# Mutating a nanobody against an archaeal thioredoxin-like protein

The target is a thioredoxin-like fold domain-containing protein from Archaea.

Target sequence: MHNAKISSHRLPHVPHRLELFISNCPLCRKTRAMIELGKCAGCSFTIHDLSKNFYAVEELVKKYQIRSVPTLIIDGKIKIEGVPTFTFICDENLYRILEEKYAFNP

Starting nanobody, numbered sequentially along the chain: QVQLVESGGGLVRTGGSLRLSCAASGSISSIYGAKWYRQAPGLQREWIATITSERYIRYASSVEGRFTGSRENEETVYLYLNNLEPEDTAVYYCEVIILETYESYWGQGTQVTVSS

Backbone model:
Amino acid sequence: MHNAKISSHRLPHVPHRLELFISNCPLCRKTRAMIELGKCAGCSFTIHDLSKNFYAVEELVKKYQIRSVPTLIIDGKIKIEGVPTFTFICDENLYRILEEKYAFNP
Amino acid sequence: QVQLVESGGGLVRTGGSLRLSCAASGSISSIYGAKWYRQAPGLQREWIATITSERYIRYASSVEGRFTGSRENEETVYLYLNNLEPEDTAVYYCEVIILETYESYWGQGTQVTVSS
């Protein structure tokens, strides 16, 4: 009954693309740390620092309608403004919940 | 200013165990969260564990079930290495994020060598 091949019971996690928009602020550092500690292996995490190179991120700021920092964009379709009020621990259920609460149309 | 001291590495035989520690000191030394990494010669640095709170510890699949992370106080994190194999030979590093600043600091690395 038991099989030594455990990999047959695990589905691969879908990789997610995480983009955090920040500036020079303490809340941005806190948010970066929360996401860095909680993200899954295989997910990408990109920091867009408006205080250092705004010109390089200007198109994304317009596309995602970034109105405040910190703001986290996930897969181009989930937008979380401000410091997350939930525990950011990557698992299969997290992104389903985030899509229900924070989906946006770019 | 924050200083990290890593310890606990050494030489052990296959099947042996070690406890690595990473301790922060200084005027602001409470740990918000920590990660453990290792780097074998000629390979890229590999993430192996994350410790964010007393209740959340996450491991890479290569070490899950054999390595256990813990926090015993606000200034120190541990990594217990059990059932060690020669493939676990590497320099082990901790990275901590300090609570008041959310800045990260790296330890100097500690060598773990597993012989047959």

Nothing here has been tested at the bench: the structures and all effects on binding are computed predictions.

1. The first variant carries four nanobody mutations, A34→E, Y56→F, T101→Y and Y102→Q, and scores far below the starting design, our initial template. In that template, CDR2's Y56 rests on target I89, while in CDR3, T101 makes a backbone hydrogen bond to target R29 and Y102 lies against the helical target residues R29, K30 and A33. The variant has no reliable pose. Losing the ring at 102 may matter, but we cannot separate the four changes.

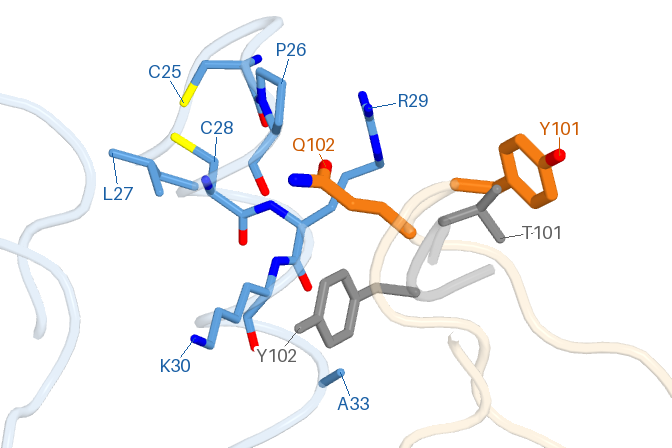
Y102→Q and T101→Y, overlaid on the template's pose near target R29, K30 and A33, with old side chains gray, new ones orange and target residues blue. These views use one predicted model apiece and draw its polar contacts as dashes; the text follows the consensus of the predictions, so the two can differ.

2. Next come Y32→W, T52→A and I97→H, and predicted affinity is much lower. All three original side chains touch target L37, and those at 32 and 97 also reach target A33. The calculation cannot place this variant with confidence. A bulkier ring, a shortened side chain and a polar histidine plausibly make a poor match for that nonpolar patch.

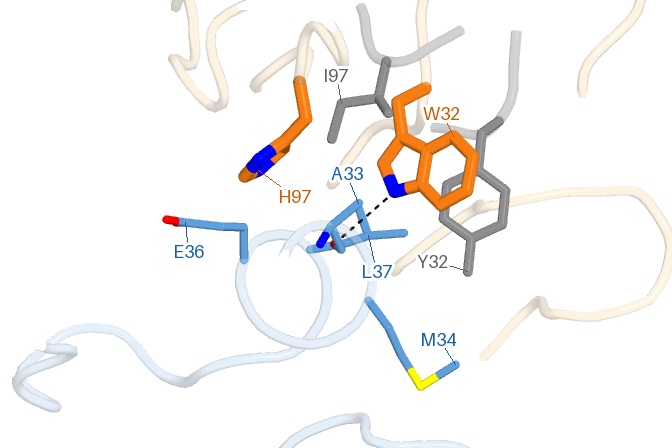
Y32→W and I97→H beside target A33, M34 and L37.

3. With Y32→F, S53→P, E54→D and R58→Q, we see a large predicted gain, and the pose shifts. In CDR1, F32 keeps target A33 and L37 and adds K30 and M34, perhaps settling in more easily without a hydroxyl. Two previously unengaged CDR2 positions join in: P53 meets target L37, and D54 packs against and hydrogen-bonds to target T87. Position 58 trades hydrogen bonds to the backbone of target G38 and K39 for one to the backbone of C90. The nanobody's T52 and Y56 also gain target T87, while its K35 gives up a salt bridge to target E36 and escapes the like charge of target K39. The four mutations share the credit and form the new template.

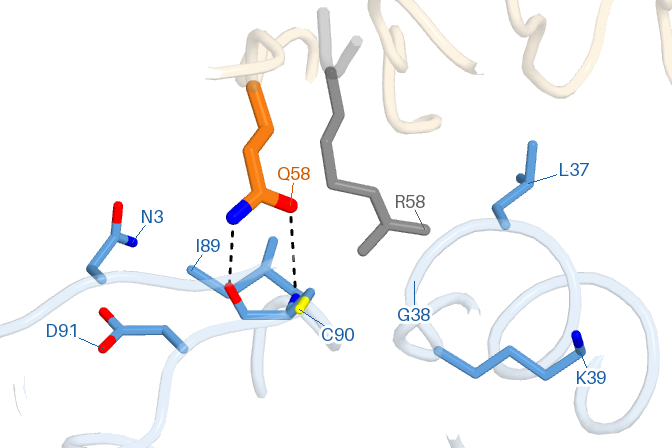
R58→Q with target G38, K39, I89 and C90.

4. T50→I, P53→D, Y59→F and I97→P together bring a large predicted loss. The template's T50, P53 and I97 all lean on target L37, whereas Y59 has no stable contact. No dependable pose emerges. A charge beside the leucine could be costly, as could a proline constraining the backbone of CDR3.

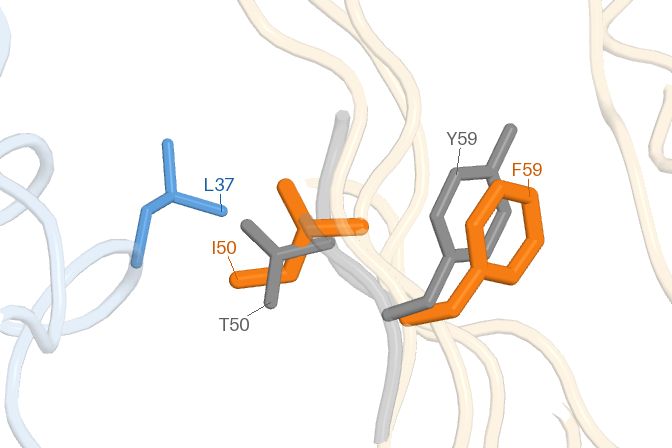
T50→I and Y59→F, overlaid on the template's pose near target L37.

5. The combination G33→Q, D54→N, Q58→R and Y102→W is strongly disfavored by the calculation. It alters both of the nanobody's new hydrogen-bonding partners for the target loop, D54 at T87 and Q58 at C90. It also enlarges the ring at 102 and adds a side chain where the nanobody's G33 only grazes target L37. With the pose uncertain, we cannot say which change matters most.

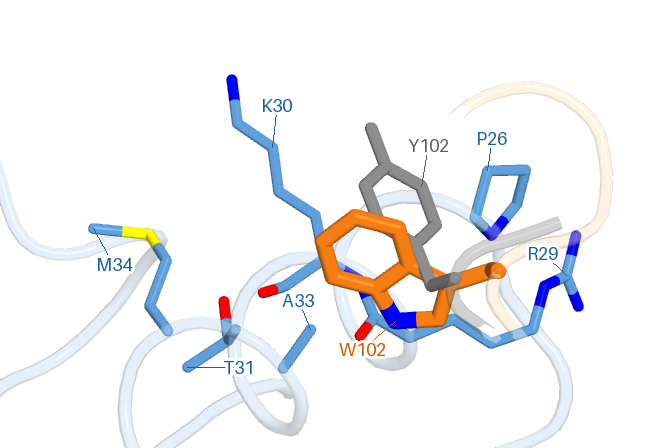
Y102→W, overlaid on the template's pose near target R29, K30 and A33.

6. For G33→W, T52→Y, Y56→V and Y59→V, the predicted effect is strongly negative. Large rings replace a glycine next to target L37 and a threonine against target T87, while position 56 loses the ring that covers target T87 and I89. The model settles on no trustworthy arrangement, possibly because bulk is added where space is tight and removed where it was useful.

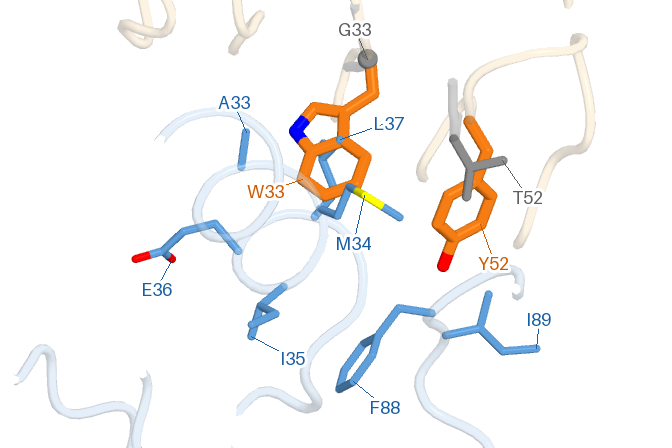
G33→W and T52→Y, overlaid on the template's pose near target L37, F88 and I89.

7. Now take G33→K, K35→M, I51→V and T101→F, which score far below the template. Of the original residues, only CDR1's K35 makes substantial contact, lying along target L37 and hydrogen-bonding to the backbone of target E36. Methionine is similarly long but lacks the amine for that bond. This is only a candidate explanation, since there is no reliable pose and the glycine at 33 is gone too.

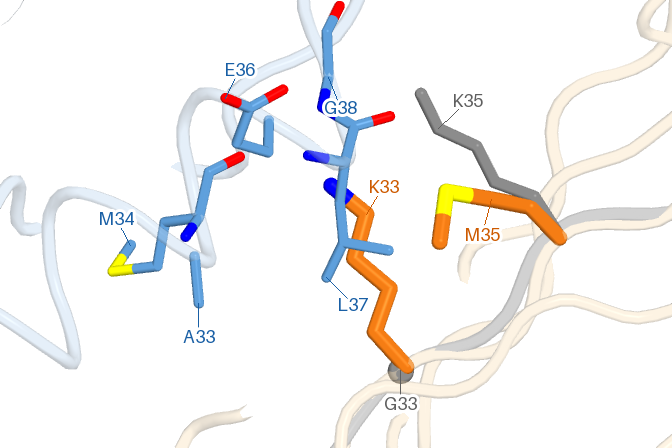
K35→M and G33→K, overlaid on the template's pose near target E36 and L37.

8. A34→Y, Y56→D and I97→L give a much lower predicted affinity. Here we do have a pose, though a shifted one. L97 adds target E36 to its contacts, and Y34, like the alanine before it, only brushes target L37. D56, however, loses target I89 and scarcely reaches T87. The nanobody's F32 also leaves target K30, and its T52 leaves target T87. Although Q58 picks up both target T87 and I89, that apparently does not make up for the missing tyrosine and the other losses.

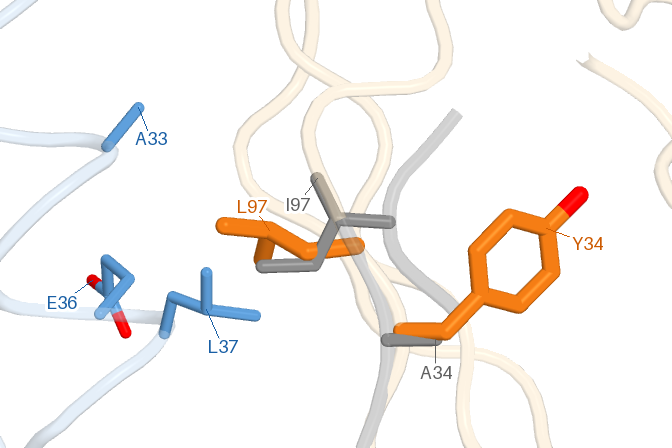
I97→L and A34→Y near target A33, E36 and L37, with the template overlaid on the new pose.

9. Combining K35→Y, T52→L and Y59→I produces a large predicted loss. A rigid ring replaces the flexible lysine that reaches the backbone of target E36, and a larger, wholly nonpolar residue replaces the threonine against target T87. Either could disturb the fit, but the modelled complex is too uncertain to show how.

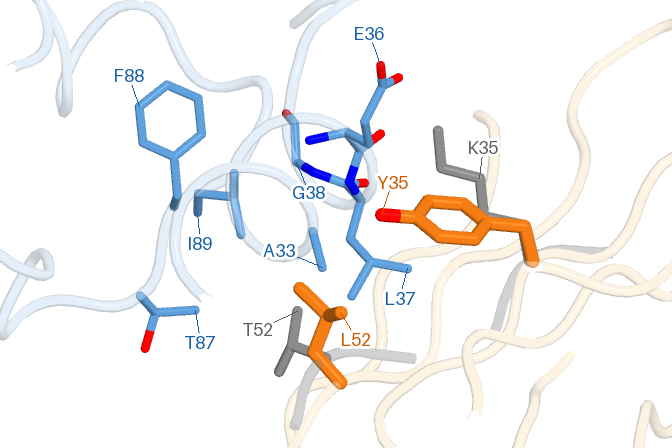
K35→Y and T52→L, overlaid on the template's pose near target E36, L37 and T87.

10. Y56→R, Q58→R and E103→D are heavily disfavored by the calculation. R58 preserves the hydrogen bond to the backbone of target C90 but packs against target I89 instead. R56 keeps target I89 and loses T87, and the nanobody's T52 likewise moves from T87 to I89. Position 103 stays out of contact. Weaker coverage of target T87, with two positive charges gathered around an isoleucine, may explain the result.

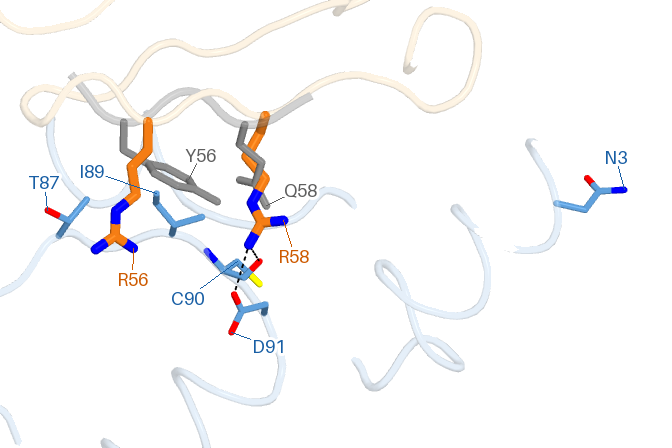
Q58→R and Y56→R with target T87, I89 and C90.

11. With A34→L, I51→L, T101→P and Y102→V, the design scores far below the template. The two leucines remain marginal neighbors of target L37, and P101 makes no lasting contact. V102 holds target R29 and A33 but exchanges K30 for R32. As the pose shifts, the nanobody's F32 also loses target K30, and D54 no longer packs against target T87. This suggests that the two aromatic rings work together in covering the helix.

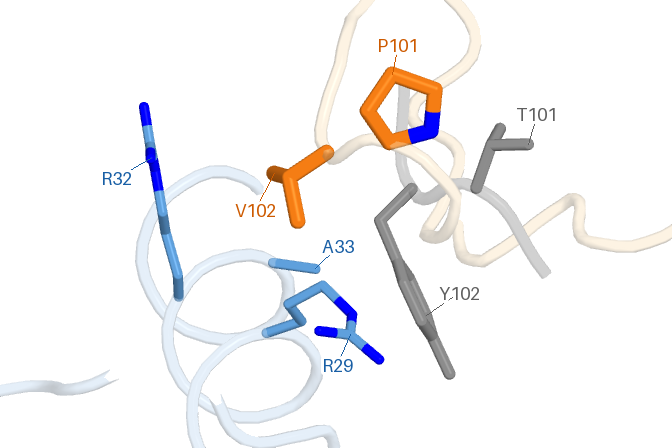
Y102→V and T101→P near target R29, R32 and A33, with the template overlaid on the new pose.

12. The mutations I28→N, S30→R, F32→Y and D54→E lower the predicted affinity. The first two are away from the interface, and the others restore starting residues. Y32 retains target A33 and L37 but loses K30 and M34. The longer E54 loses the hydrogen bond to target T87, and the nanobody's P53 slips off target L37. This supports phenylalanine and aspartate as a useful pair, without telling us their separate worth.

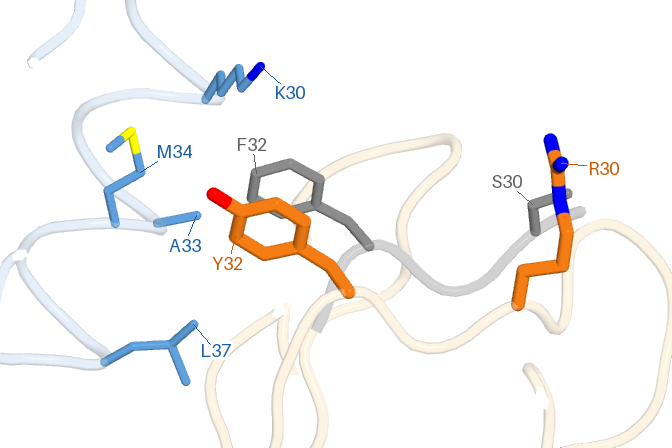
F32→Y and S30→R with target K30, A33, M34 and L37.

13. R55→D, I57→V and I97→V raise the predicted affinity. Neither CDR2 position has a stable target contact before or after, and the smaller V97 keeps target L37 while letting go of A33. The contacts do not explain the gain. Replacing arginine with aspartate might suit a target rich in basic residues, but that is conjecture. All three mutations carry forward into the template.

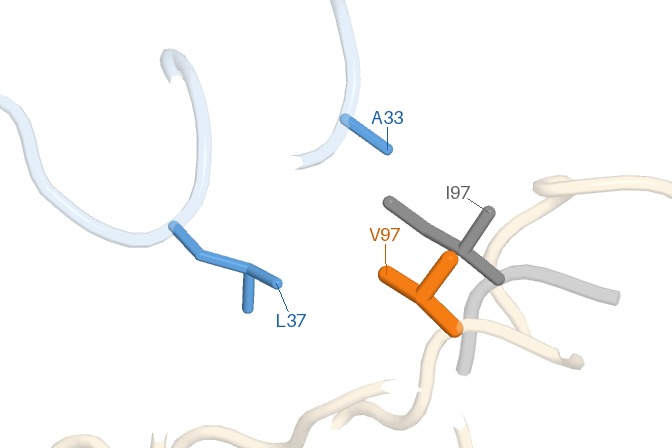
I97→V beside target A33 and L37.

14. For F32→Y, G33→A and Y56→S, the predicted effect is large and negative. A hydroxyl returns to the ring that lies on target K30, A33, M34 and L37, and serine is probably too short to span target T87 and I89. No credible pose is found. Even alanine at 33 might crowd the interface or alter CDR1's backbone, although its effect is not isolated.

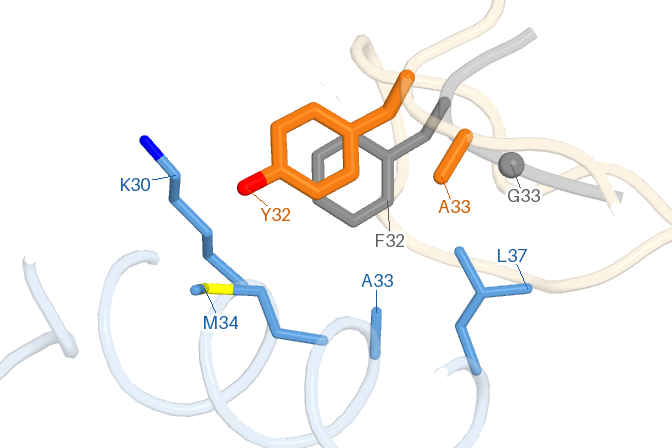
F32→Y and G33→A near target K30, A33, M34 and L37.

15. F32→Y, Y56→R, Q58→R and V97→T lead to a large predicted loss. In a shifted pose, Y32 again misses target K30 and M34, and the more polar T97 loses target L37. R56 retains only target I89, and R58 no longer bonds to the backbone of target C90. The nanobody's T52 and D54 both leave target T87, so the hold on helix and loop appears to loosen at once.

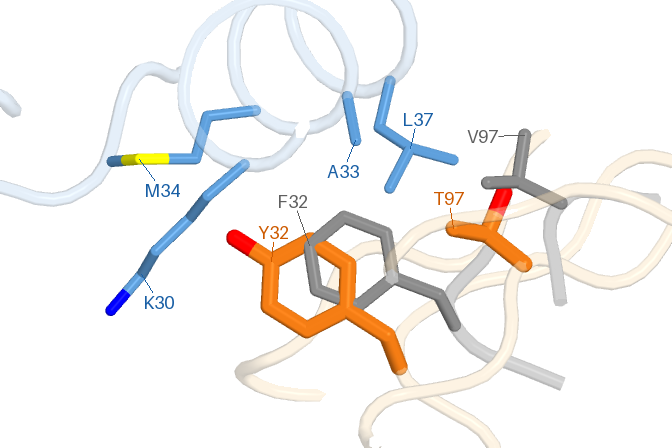
F32→Y and V97→T with target K30, A33, M34 and L37.

16. Predicted affinity is much lower with F32→M, T52→F, Y56→F and Y102→G. The pose shifts, and F52 reaches widely, to target L37, G38, T87 and I89. But M32 keeps only target A33 and M34, G102 hardly meets the helix, and F56 trades target T87 for S7. The nanobody's D54 loses its bond to target T87, and its K35 gains backbone bonds but comes close to the like charge of target K39. One well-connected residue does not seem to offset these costs.

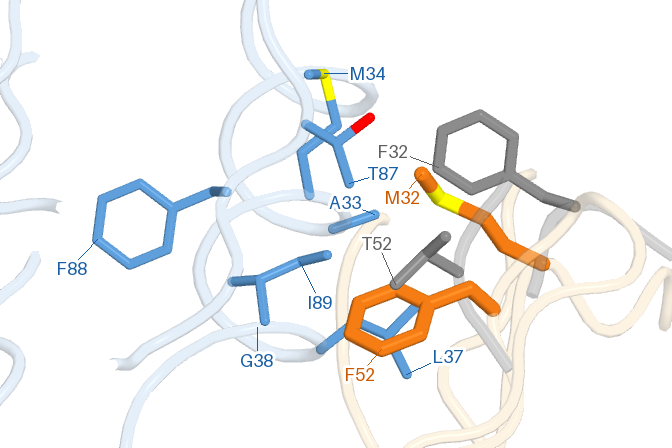
F32→M and T52→F with target A33, M34, L37, T87 and I89.

17. The calculation strongly disfavors F32→Y, G33→A, T50→S and Q58→K. Alongside the CDR1 pair we have already seen, this variant removes a methyl group from the threonine against target L37 and puts a charged amine in place of the amide that bonds to target C90. These changes could weaken both patches, but there is no dependable pose to check.

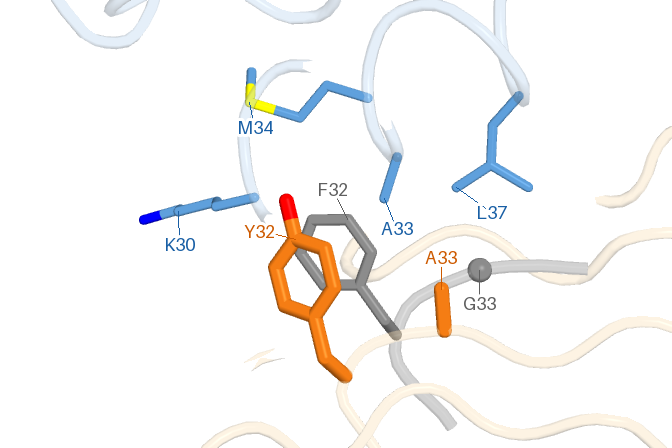
F32→Y and G33→A beside target K30, A33, M34 and L37.

18. T50→W, D54→S, T101→D and Y102→D score far below the template. Two aspartates near target R29 and K30 might look complementary, but they come at the price of the tyrosine's broad packing surface. Tryptophan may also crowd target L37, and serine may fall short of target T87. The pose is unresolved, so we cannot judge the charge pairing on its own.

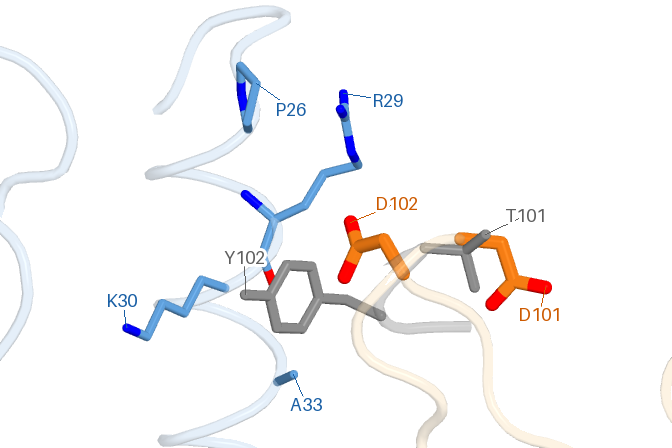
Y102→D and T101→D, overlaid on the template's pose near target R29, K30 and A33.

19. With F32→V, G33→H, P53→I and T101→S, the predicted effect is strongly negative. Valine is unlikely to span the stretch from target K30 to L37 as phenylalanine does. Histidine adds bulk beside it, and isoleucine removes the proline that touches target L37 and may shape CDR2. The model offers no convincing pose to test these ideas.

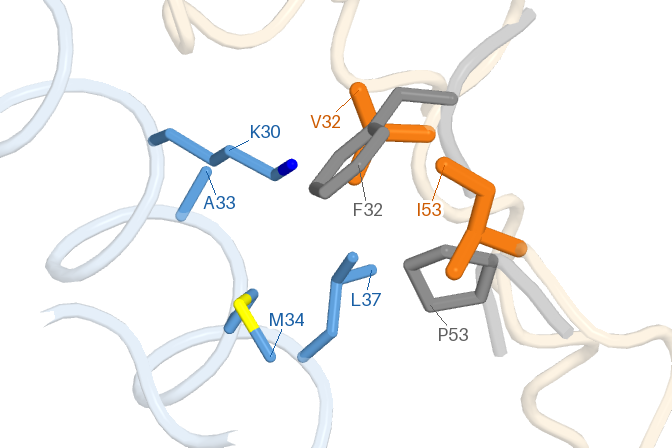
F32→V and P53→I, overlaid on the template's pose near target K30, A33, M34 and L37.

The best design overall is variant 13, which scores far above the start and has a confidently modelled interface. It carries Y32→F, S53→P, E54→D, R55→D, I57→V, R58→Q and I97→V.

Final sequence: QVQLVESGGGLVRTGGSLRLSCAASGSISSIFGAKWYRQAPGLQREWIATITPDDYVQYASSVEGRFTGSRENEETVYLYLNNLEPEDTAVYYCEVVILETYESYWGQGTQVTVSS

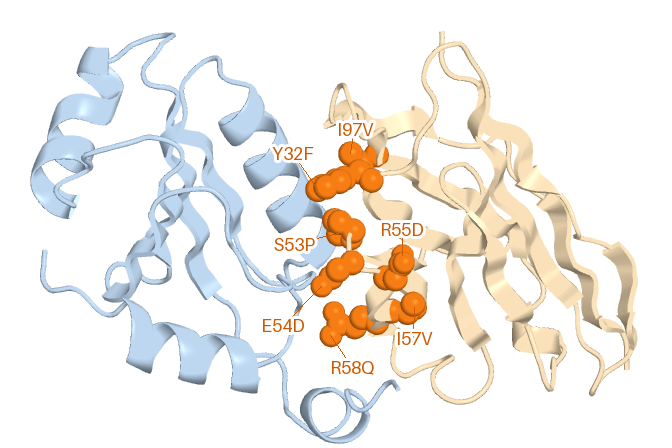
The final complex, with the target pale blue, the nanobody pale orange and side chains that differ from the start as orange spheres.

So what does this target want? The predictions favor a nanobody that holds two patches together. On the target helix from R29 to L37, they favor aromatic rings at nanobody positions 32 and 102, specifically phenylalanine and tyrosine. Target L37 is surrounded by F32 and the compact T50, P53 and V97, together with K35, which also hydrogen-bonds to the backbone of target E36.

On the target loop, they favor a short aspartate at nanobody position 54 to bond to T87, a small threonine at 52, a tyrosine at 56 across T87 and I89, and a neutral glutamine at 58 for the backbone of C90. The nanobody's framework E64 adds a contact with target H9.

The predictions argue against shrinking the aromatic residues, restoring the hydroxyl at 32, placing positive charges at 56 and 58, or adding bulk at 50 and 52. Every variant that replaces the nanobody's G33 lacks a reliable pose, so glycine is the cautious choice there. Because mutations always come in groups, these preferences are inferences from combinations, and none is established for a single residue.